The target was the HicA toxin of a toxin-antitoxin pair from Planctomicrobium piriforme, and the binder an antibody Fv. Nothing here was measured: structures and binding effects alike were predicted.

Target sequence: MVYQYIKDPRENEFLVQIGRTNQGDFIQLIHQPSGKERHIVGTKGRNVHKWQRQMMLEILAELDADKA

Starting design: VH: QVQLQHSGGGLEQPGGSLRISCAASGFTFRYYGMSWVRQAPGKGLQWVSTILSDGDTTHYADSVRGRFTVSRDTSKNMVYLQMNSLRVEDTALYYCVKGLSLFEFWGQGTLVTVSS VL: DIQMTQSPATLSVSPGETVTLSCRASQSVSQFLAWYRHKAGQAPMILVSGASVRGSGAPARFSGSGYGTEFTLTITSLQSEDFAVYYCLQFNSFPRTFGQGTKVEVK

This is the structural model for those sequences.
């Protein structure tokens, strides 16, 4: 387990929504200032915290790519 | 740069059908849900439908459920709204919108007019 | 379905004034509330997400507040482009629902 990384201050800008749809469980992550989002539907998303972290990192990479 | 390009629209009679389309570019289409929002003349904004990135999970406003079908073609970056059993109250400017929660990117809209 | 009710329906004000618009939900939407400005002939513009977070393109004079069922949008020092219609949107659940709008017009 790696504990040493500098927390990106943009991590505080995310909104997380967990719920249900007609097709199963739902998790959405939204970067509020930019409106970038990710979501997943289905039983494979049961580890909510792992999926949230992965989606957050993907969005942060998109934000960095937009600035390049 | 995000772009949502509308096509379709026009005049139709009550009971008729029409398909409107939206071509997406400037973002990774497969990651995002897409929505339709409409505005009837002199009225406010009304959410119509959403399709999630899986292409299978869809939601509809009660006023259009059973008559409208939202779909997407990820290989072509396209979103579609098939409108059947059209009614006069479906007359509106229809916006294609990126997102299922926050609607930050809106197309220019396409006008659908339903009258006899 | 969650019904969103905005007040007032119309607000007549002068440039430079500070105004507060209200939005009420028929049941709790937690913080899942957004505000939009809609100027005639243009696509709606997001101002606030998550009840209180200003969008990156929104001017600093816009601020949102609220949680649950009662929400406000405050606009300080109204500019000419702010004479428009404002909508709240709940995104707590499907169907997504907008309020009926508040028209802000020049006095």
């Amino acid at each position: 387990m790696v504990y040493q990384y500098i927390k990106d201050p943009r991590e505080n800008e995310f909104l997380v929504q967990i719920g249900r749809t007609n097709q199963g469980d739902f998790i959405q992550l939204i970067h509020q200032p930019s409106g970038k989002e990710r979501h997943i539907v289905g039983t494979k998303g049961r580890n909510v915290h792992k999926w949230q972290r992965q989606m957050m990192l993907e969005i942060l990479a998109e934000l960095d790519a937009d600035k390049a | 740069q995000v772009q949502l390009q509308h096509s379709g629209g026009g005049l139709e009679q009550p009971g008729g059908s029409l398909r409107i389309s939206c071509a997406a570019s400037g973002f990774t289409f497969r990651y995002y849900g897409m929505s339709w929002v409409r505005q009837a003349p002199g009225k406010g904004l009304q959410w119509v439908s959403t399709i999630l990135s899986d292409g299978d999970t869809t939601h509809y406003a009660d006023s259009v459920r059973g008559r409208f079908t939202v779909s997407r073609d990820t290989s072509k970056n396209m979103v579609y709204l098939q409108m059947n059993s059209l009614r006069v109250e479906d007359t509106a400017l229809y916006y294609c919108v990126k997102g299922l929660s926050l609607f930050e990117f809106w197309g220019q809209g396409t006008l659908v007019t339903v009258s006899s | 379905d969650i019904q969103m009710t905005q007040s007032p329906a119309t607000l007549s004000v002068s440039p430079g004034e500070t105004v507060t618009l209200s939005c009420r939900a028929s049941q709790s939407v937690s913080q899942f509330l957004a505000w939009y400005r809609h100027k005639a002939g243009q696509a709606p513009m997001i101002l606030v997400s998550g009840a209180s977070v200003r969008g990156s393109g929104a001017p600093a004079r816009f601020s949102g507040s609220g949680y649950g069922t009662e929400f406000t949008l405050t606009i300080t020092s109204l500019q000419s482009e702010d004479f428009a219609v404002y909508y709240c949107l709940q995104f707590n659940s499907f169907p997504r629902t907008f309020g009926q709008g508040t028209k802000v017009e020049v006095k």

Numbering is sequential along each chain. H: and L: mark the binder's heavy and light chains, and unprefixed residues are the target's. Each mutant was compared with the parent, the best design up to that point.

The starting design sat across the target's strands and adjoining loops. In CDR-H3, H:Leu100 lay against Phe26, Gln28 and His39 and made a backbone hydrogen bond to Glu37, while H:Leu102 covered Ile30 and Gly35. CDR-H1 reached Glu37, Arg38 and Glu62, and CDR-H2 met Thr21, Gln23, Phe26 and His39. The light chain covered Leu15, Gln17, Ile30, Gln32 and Pro33.

## Mutant 1

H:D56N + L:G50L was predicted to impair binding severely. H:Asn56, like the aspartate, only grazed Gln23. L:Gly50 had brushed Gln32, whereas leucine pressed against both Leu15 and Gln32. Meanwhile L:Val53 left Gln32, H:Glu104 left Gly35, and L:Ser56 lost its backbone hydrogen bond to Pro33. The added bulk may have pushed CDR-L2 away, though neither mutation was tested alone.

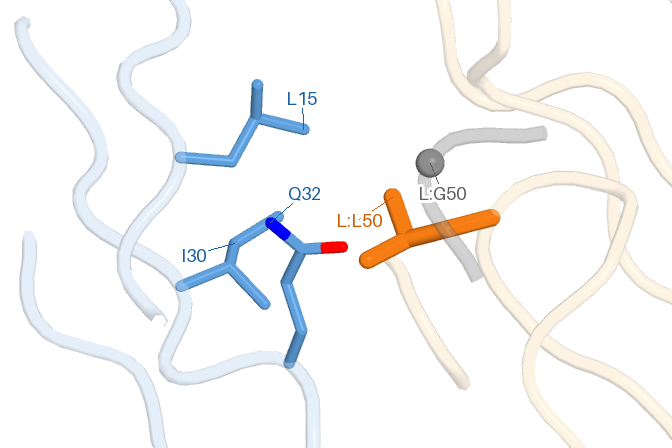
L:G50L beside Leu15, Ile30 and Gln32, with the old side chain gray, the new one orange and target residues blue. Here and below, any dashes link polar atoms that lie close in one sampled model; some don't hold up in repeat predictions, and the text doesn't count them.

## Mutant 2

With H:G33F + L:S56F, the model found binding far less likely. H:Gly33 had lightly touched His39, and L:Ser56 had rested on Pro33, bonded backbone to backbone. The mutant could not be placed reliably; either ring might have crowded the interface.

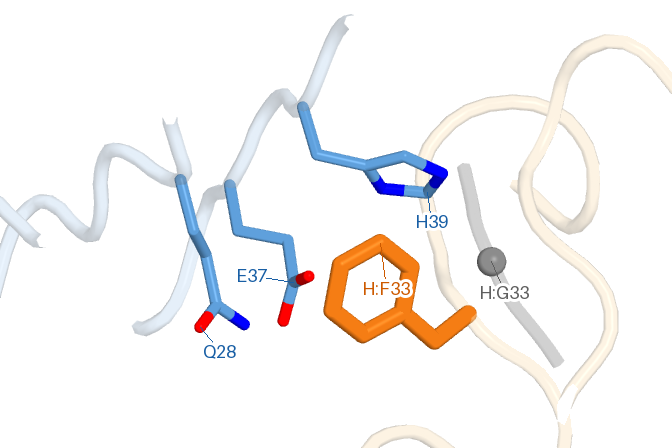
H:G33F with Gln28, Glu37 and His39.

## Mutant 3

H:Y32W + H:L52T made binding much less likely, by the model. H:Tyr32 had leaned on Glu37 and hydrogen-bonded to Glu62, while H:Leu52 had covered Phe26 and His39. No dependable complex emerged. Tryptophan may have been too large, or threonine too short and polar for the aromatic patch.

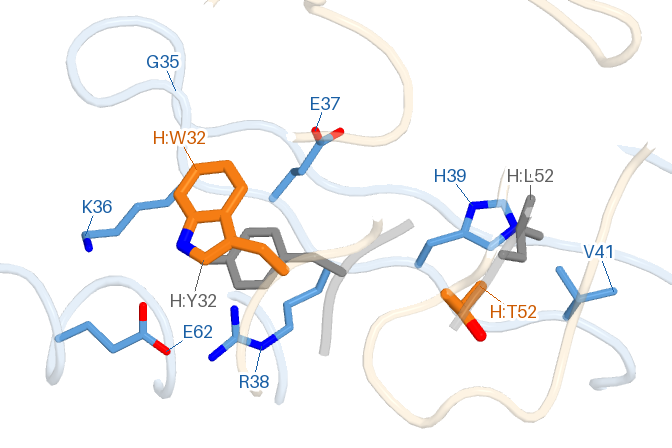
H:Y32W + H:L52T near Glu37, His39 and Glu62.

## Mutant 4

H:S101N + L:S49P was predicted to weaken binding sharply. H:Ser101 had hydrogen-bonded to Gln28, and the framework residue L:Ser49 had lain against Gln32. The mutant's placement was uncertain. Asparagine could have outgrown the serine's space, or proline could have distorted the backbone entering CDR-L2.

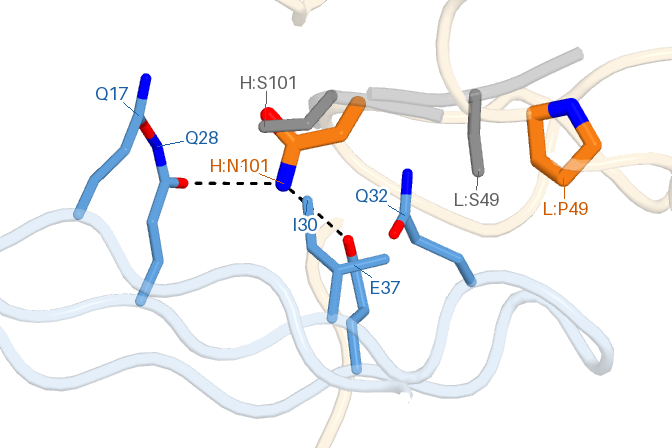
H:S101N + L:S49P near Gln28 and Gln32.

## Mutant 5

L:G50F alone left the design far less likely to bind, by the model, with no trustworthy docked structure. Together with the earlier leucine, this suggested that the space beside Gln32 could not take a large side chain.

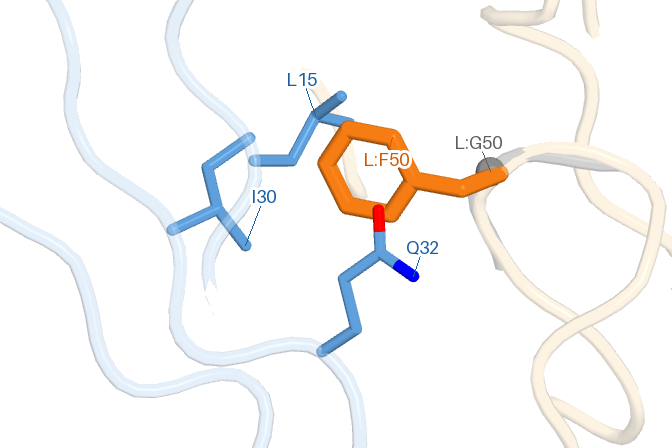
L:G50F laid onto the parent's pose, with Leu15, Ile30 and Gln32.

## Mutant 6

H:G99L brought a steep fall in predicted binding. The glycine had only skimmed Glu37, and the mutant had no well-defined position on the target. CDR-H3 may have needed glycine's small size or backbone freedom to seat the neighbouring H:Leu100.

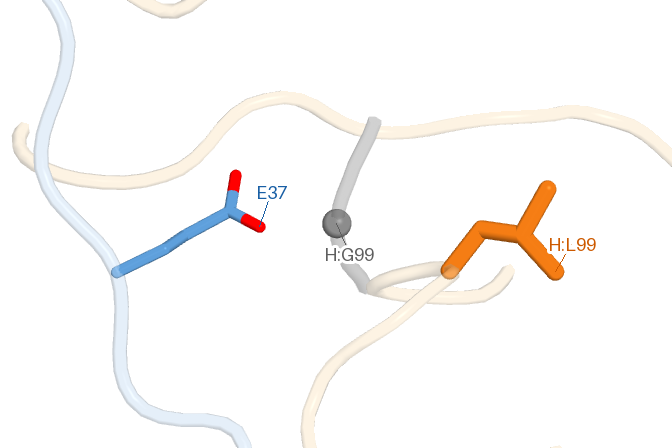
H:G99L laid onto the parent's pose, with Glu37.

## Mutant 7

L:Q31W was predicted to impair binding greatly. The glutamine had rested on Leu15. Tryptophan might seem a natural partner for leucine, but no reliable complex formed, perhaps because the rigid ring could not fit where a flexible chain had.

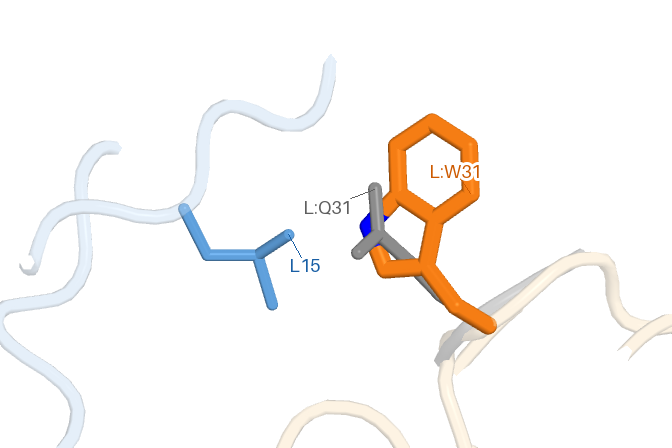
L:Q31W laid onto the parent's pose, with Leu15.

## Mutant 8

H:Y32N was predicted to improve binding, and this mutant became the parent. It gave up tyrosine's contact with Glu37 and hydrogen bond to Glu62, and asparagine only brushed Glu37, Arg38 and His39. These lighter contacts did not explain the gain. Removing the ring may have let CDR-H3 settle, since H:Ser101 and H:Leu102 now also made backbone hydrogen bonds to Glu37.

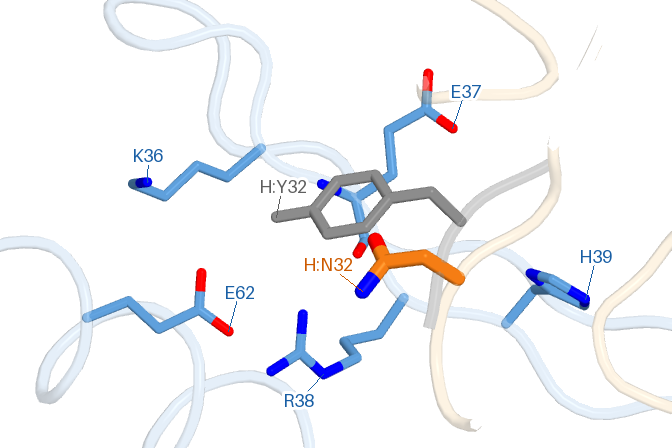
H:Y32N with Glu37, Arg38, His39 and Glu62.

## Mutant 9

By the model, H:T57D + L:S49D was much less likely to bind. H:Thr57 had lain on Thr21 and Gln23, and L:Ser49 had by now added a hydrogen bond to the Gln32 backbone. The mutant could not be docked with confidence. Burying a carboxylate without a positive partner is costly, which could have applied at either site.

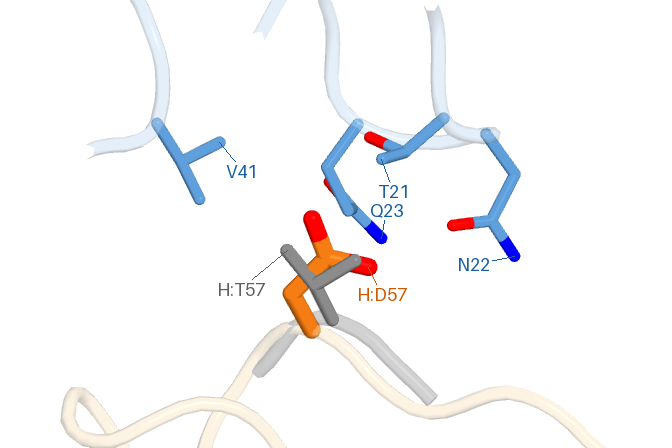
H:T57D laid onto the parent's pose, with Thr21, Gln23 and Val41.

## Mutant 10

L:S56V left predicted binding essentially unchanged, and the parent was kept. Valine lost serine's side-chain hydrogen bond to the Pro33 backbone but still rested on the proline and kept the bond between backbones. The hydroxyl appeared dispensable.

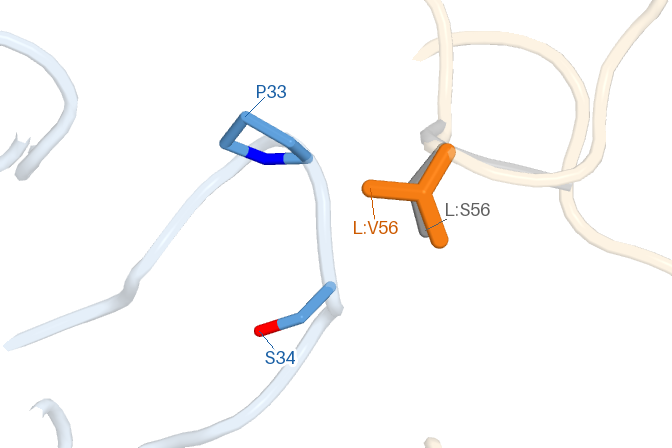
L:S56V with Pro33 and Ser34.

## Mutant 11

H:S53A + H:D56S made no clear difference to predicted binding and was not carried forward. H:Ala53 kept the backbone hydrogen bond to His39 while losing the hydroxyl's, and H:Ser56 grazed Gln23 as aspartate had. Neither original side chain seemed essential.

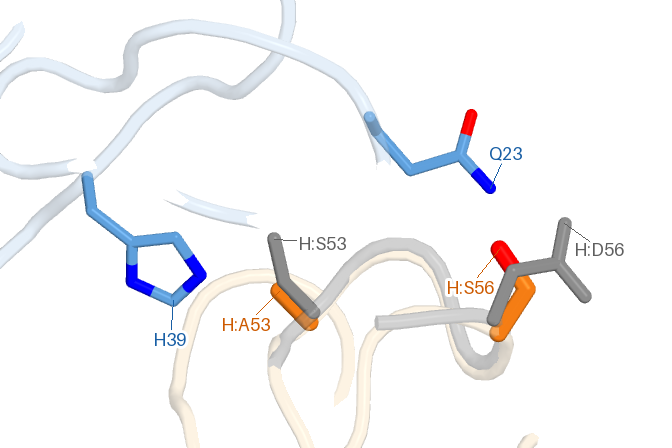
H:S53A + H:D56S with Gln23 and His39.

## Mutant 12

H:S101G was predicted to impair binding. Serine had hydrogen-bonded to Gln28 and, through its backbone, to Glu37; glycine made no lasting contact. H:Leu100 also lost its bond to Glu37 and H:Leu102 left Gly35, although H:Gly33 gained a backbone bond to Glu37. Serine probably both anchored CDR-H3 and restrained its shape.

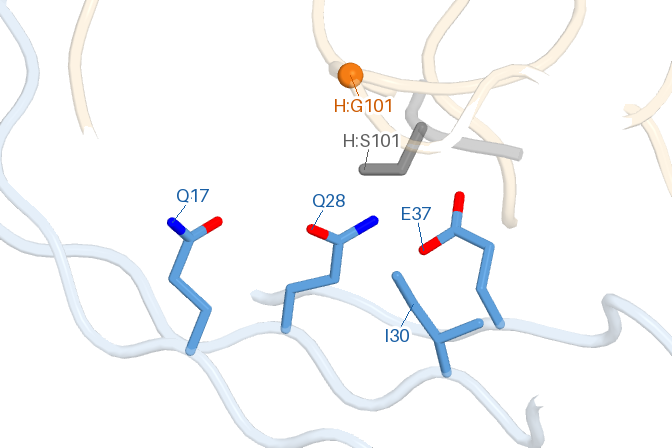
H:S101G with Gln28, Ile30 and Glu37.

## Mutant 13

L:F91H was about as likely to bind as the parent, by the model, and was not retained. Histidine kept the backbone hydrogen bond to Gln17 and added a side-chain one, but gave up phenylalanine's contact with Leu15 and Ile30. L:Gly50 also lost a backbone bond to Gln32. The polar gain apparently offset the losses.

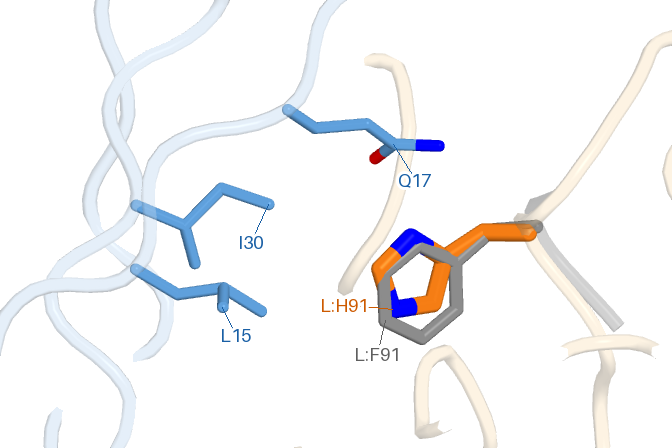
L:F91H with Leu15, Gln17 and Ile30.

## Mutant 14

H:Y31F + H:L102W was predicted to impair binding heavily. H:Phe31 lay on Arg38 as tyrosine had. H:Trp102 kept Ile30 and Gly35 and reached Gln32, but its backbone bond to Glu37 disappeared, as did that of H:Ser101 and the bond from L:Ser49 to Gln32. Tryptophan's bulk was the likelier cause, though it was not isolated.

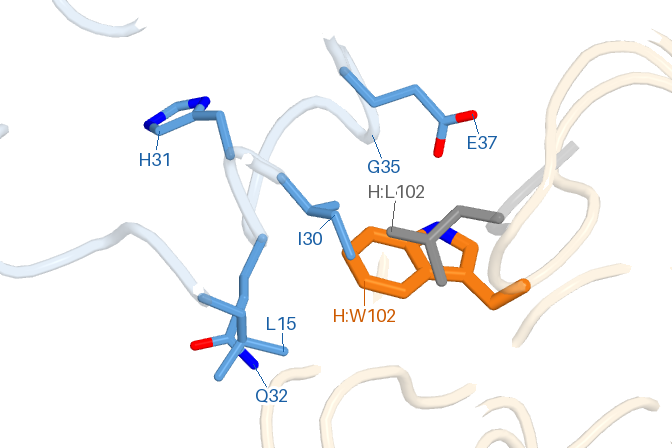
H:L102W with Ile30, Gln32, Gly35 and Glu37.

## Mutant 15

H:T28S + H:T57Q made binding more likely, by the model, and gave the new parent. Neither residue at H:28 held a steady target contact. H:Gln57 kept Gln23 and released Thr21, while H:Asp54 came to rest on Val41 and L:Phe94 on Phe26. Flexible glutamine may have allowed a closer fit nearby, but the two mutations' contributions could not be separated.

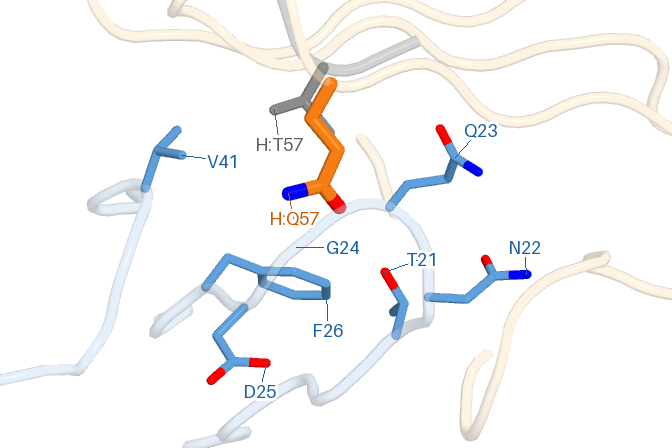
H:T57Q with Thr21, Gln23, Phe26 and Val41.

## Mutant 16

Predicted binding declined with H:Q57Y + L:S56N. H:Tyr57 kept Gln23 and reached Val41, but H:Leu52 lost Phe26 and Val41, and H:Asp54 lost Val41. L:Asn56 held Pro33 much as the tolerated valine had, which pointed, without proof, to tyrosine displacing its neighbours.

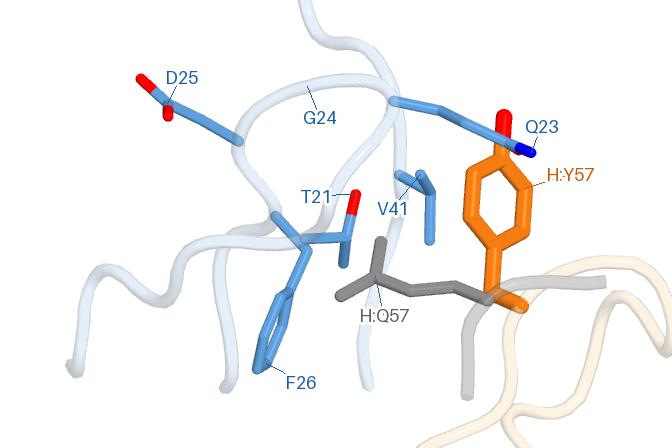
H:Q57Y with Gln23, Phe26 and Val41.

## Mutant 17

H:L100I had no appreciable effect on predicted binding, so leucine stayed. Isoleucine covered Phe26, Gln28 and His39 in the same way and kept the backbone bond to Glu37, suggesting that the site accepted either branching pattern.

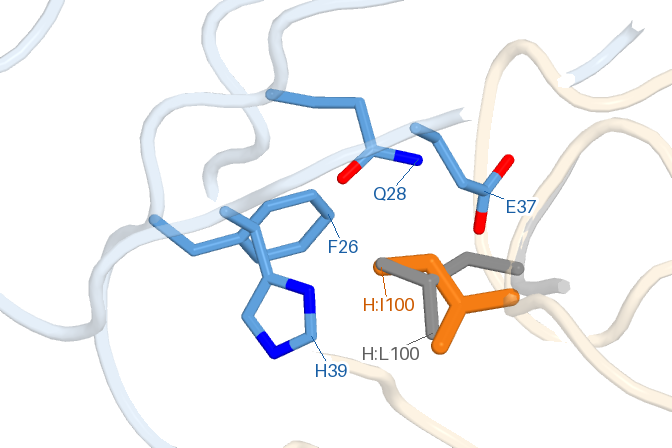
H:L100I with Phe26, Gln28, Glu37 and His39.

## The final design and the target's preferences

The best design was mutant 15, carrying H:T28S + H:Y32N + H:T57Q. It was predicted to bind better than the start, with a confidently modelled interface.

Final design: VH: QVQLQHSGGGLEQPGGSLRISCAASGFSFRYNGMSWVRQAPGKGLQWVSTILSDGDQTHYADSVRGRFTVSRDTSKNMVYLQMNSLRVEDTALYYCVKGLSLFEFWGQGTLVTVSS VL: DIQMTQSPATLSVSPGETVTLSCRASQSVSQFLAWYRHKAGQAPMILVSGASVRGSGAPARFSGSGYGTEFTLTITSLQSEDFAVYYCLQFNSFPRTFGQGTKVEVK

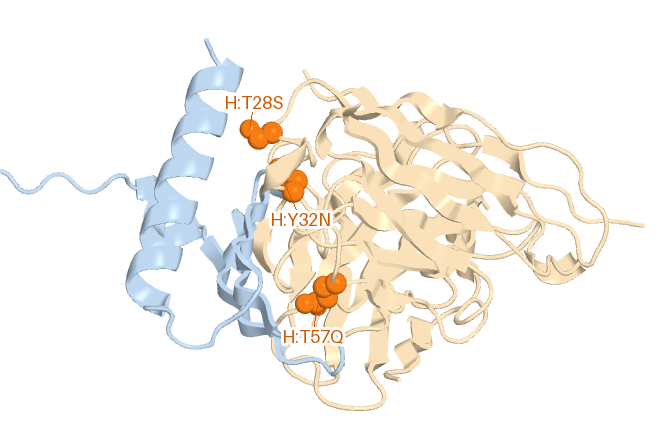
The whole final complex, with the target pale blue, the binder pale orange and side chains that differ from the start as orange spheres.

The predictions favored a compact CDR-H3 making backbone hydrogen bonds to Glu37: glycine at H:99, leucine or isoleucine at H:100 over Phe26 and His39, serine at H:101 for Gln28, and leucine at H:102 over Ile30. Alongside, H:Glu104 formed a salt bridge with Lys36, and H:Leu52 and L:Phe94 added hydrophobic cover on Phe26. Asparagine was preferred to tyrosine at H:32, and glutamine at H:57 featured in a favored pair.

In the light chain, the model favored keeping L:Gly50, and probably L:Ser49, small against Gln32. Backbone bonds from L:56 to Pro33, L:91 to Gln17 and H:53 to His39 survived side-chain changes, leaving some freedom there.

The main thing to avoid was added bulk. Large residues at L:31, L:50 and H:99 were each strongly disfavored alone, while aromatics at H:33, H:57 and H:102 and aspartates at H:57 and L:49 were suspect from paired mutations only. In these predictions, a new contact was seldom worth disturbing the backbone bonds and close fit around it.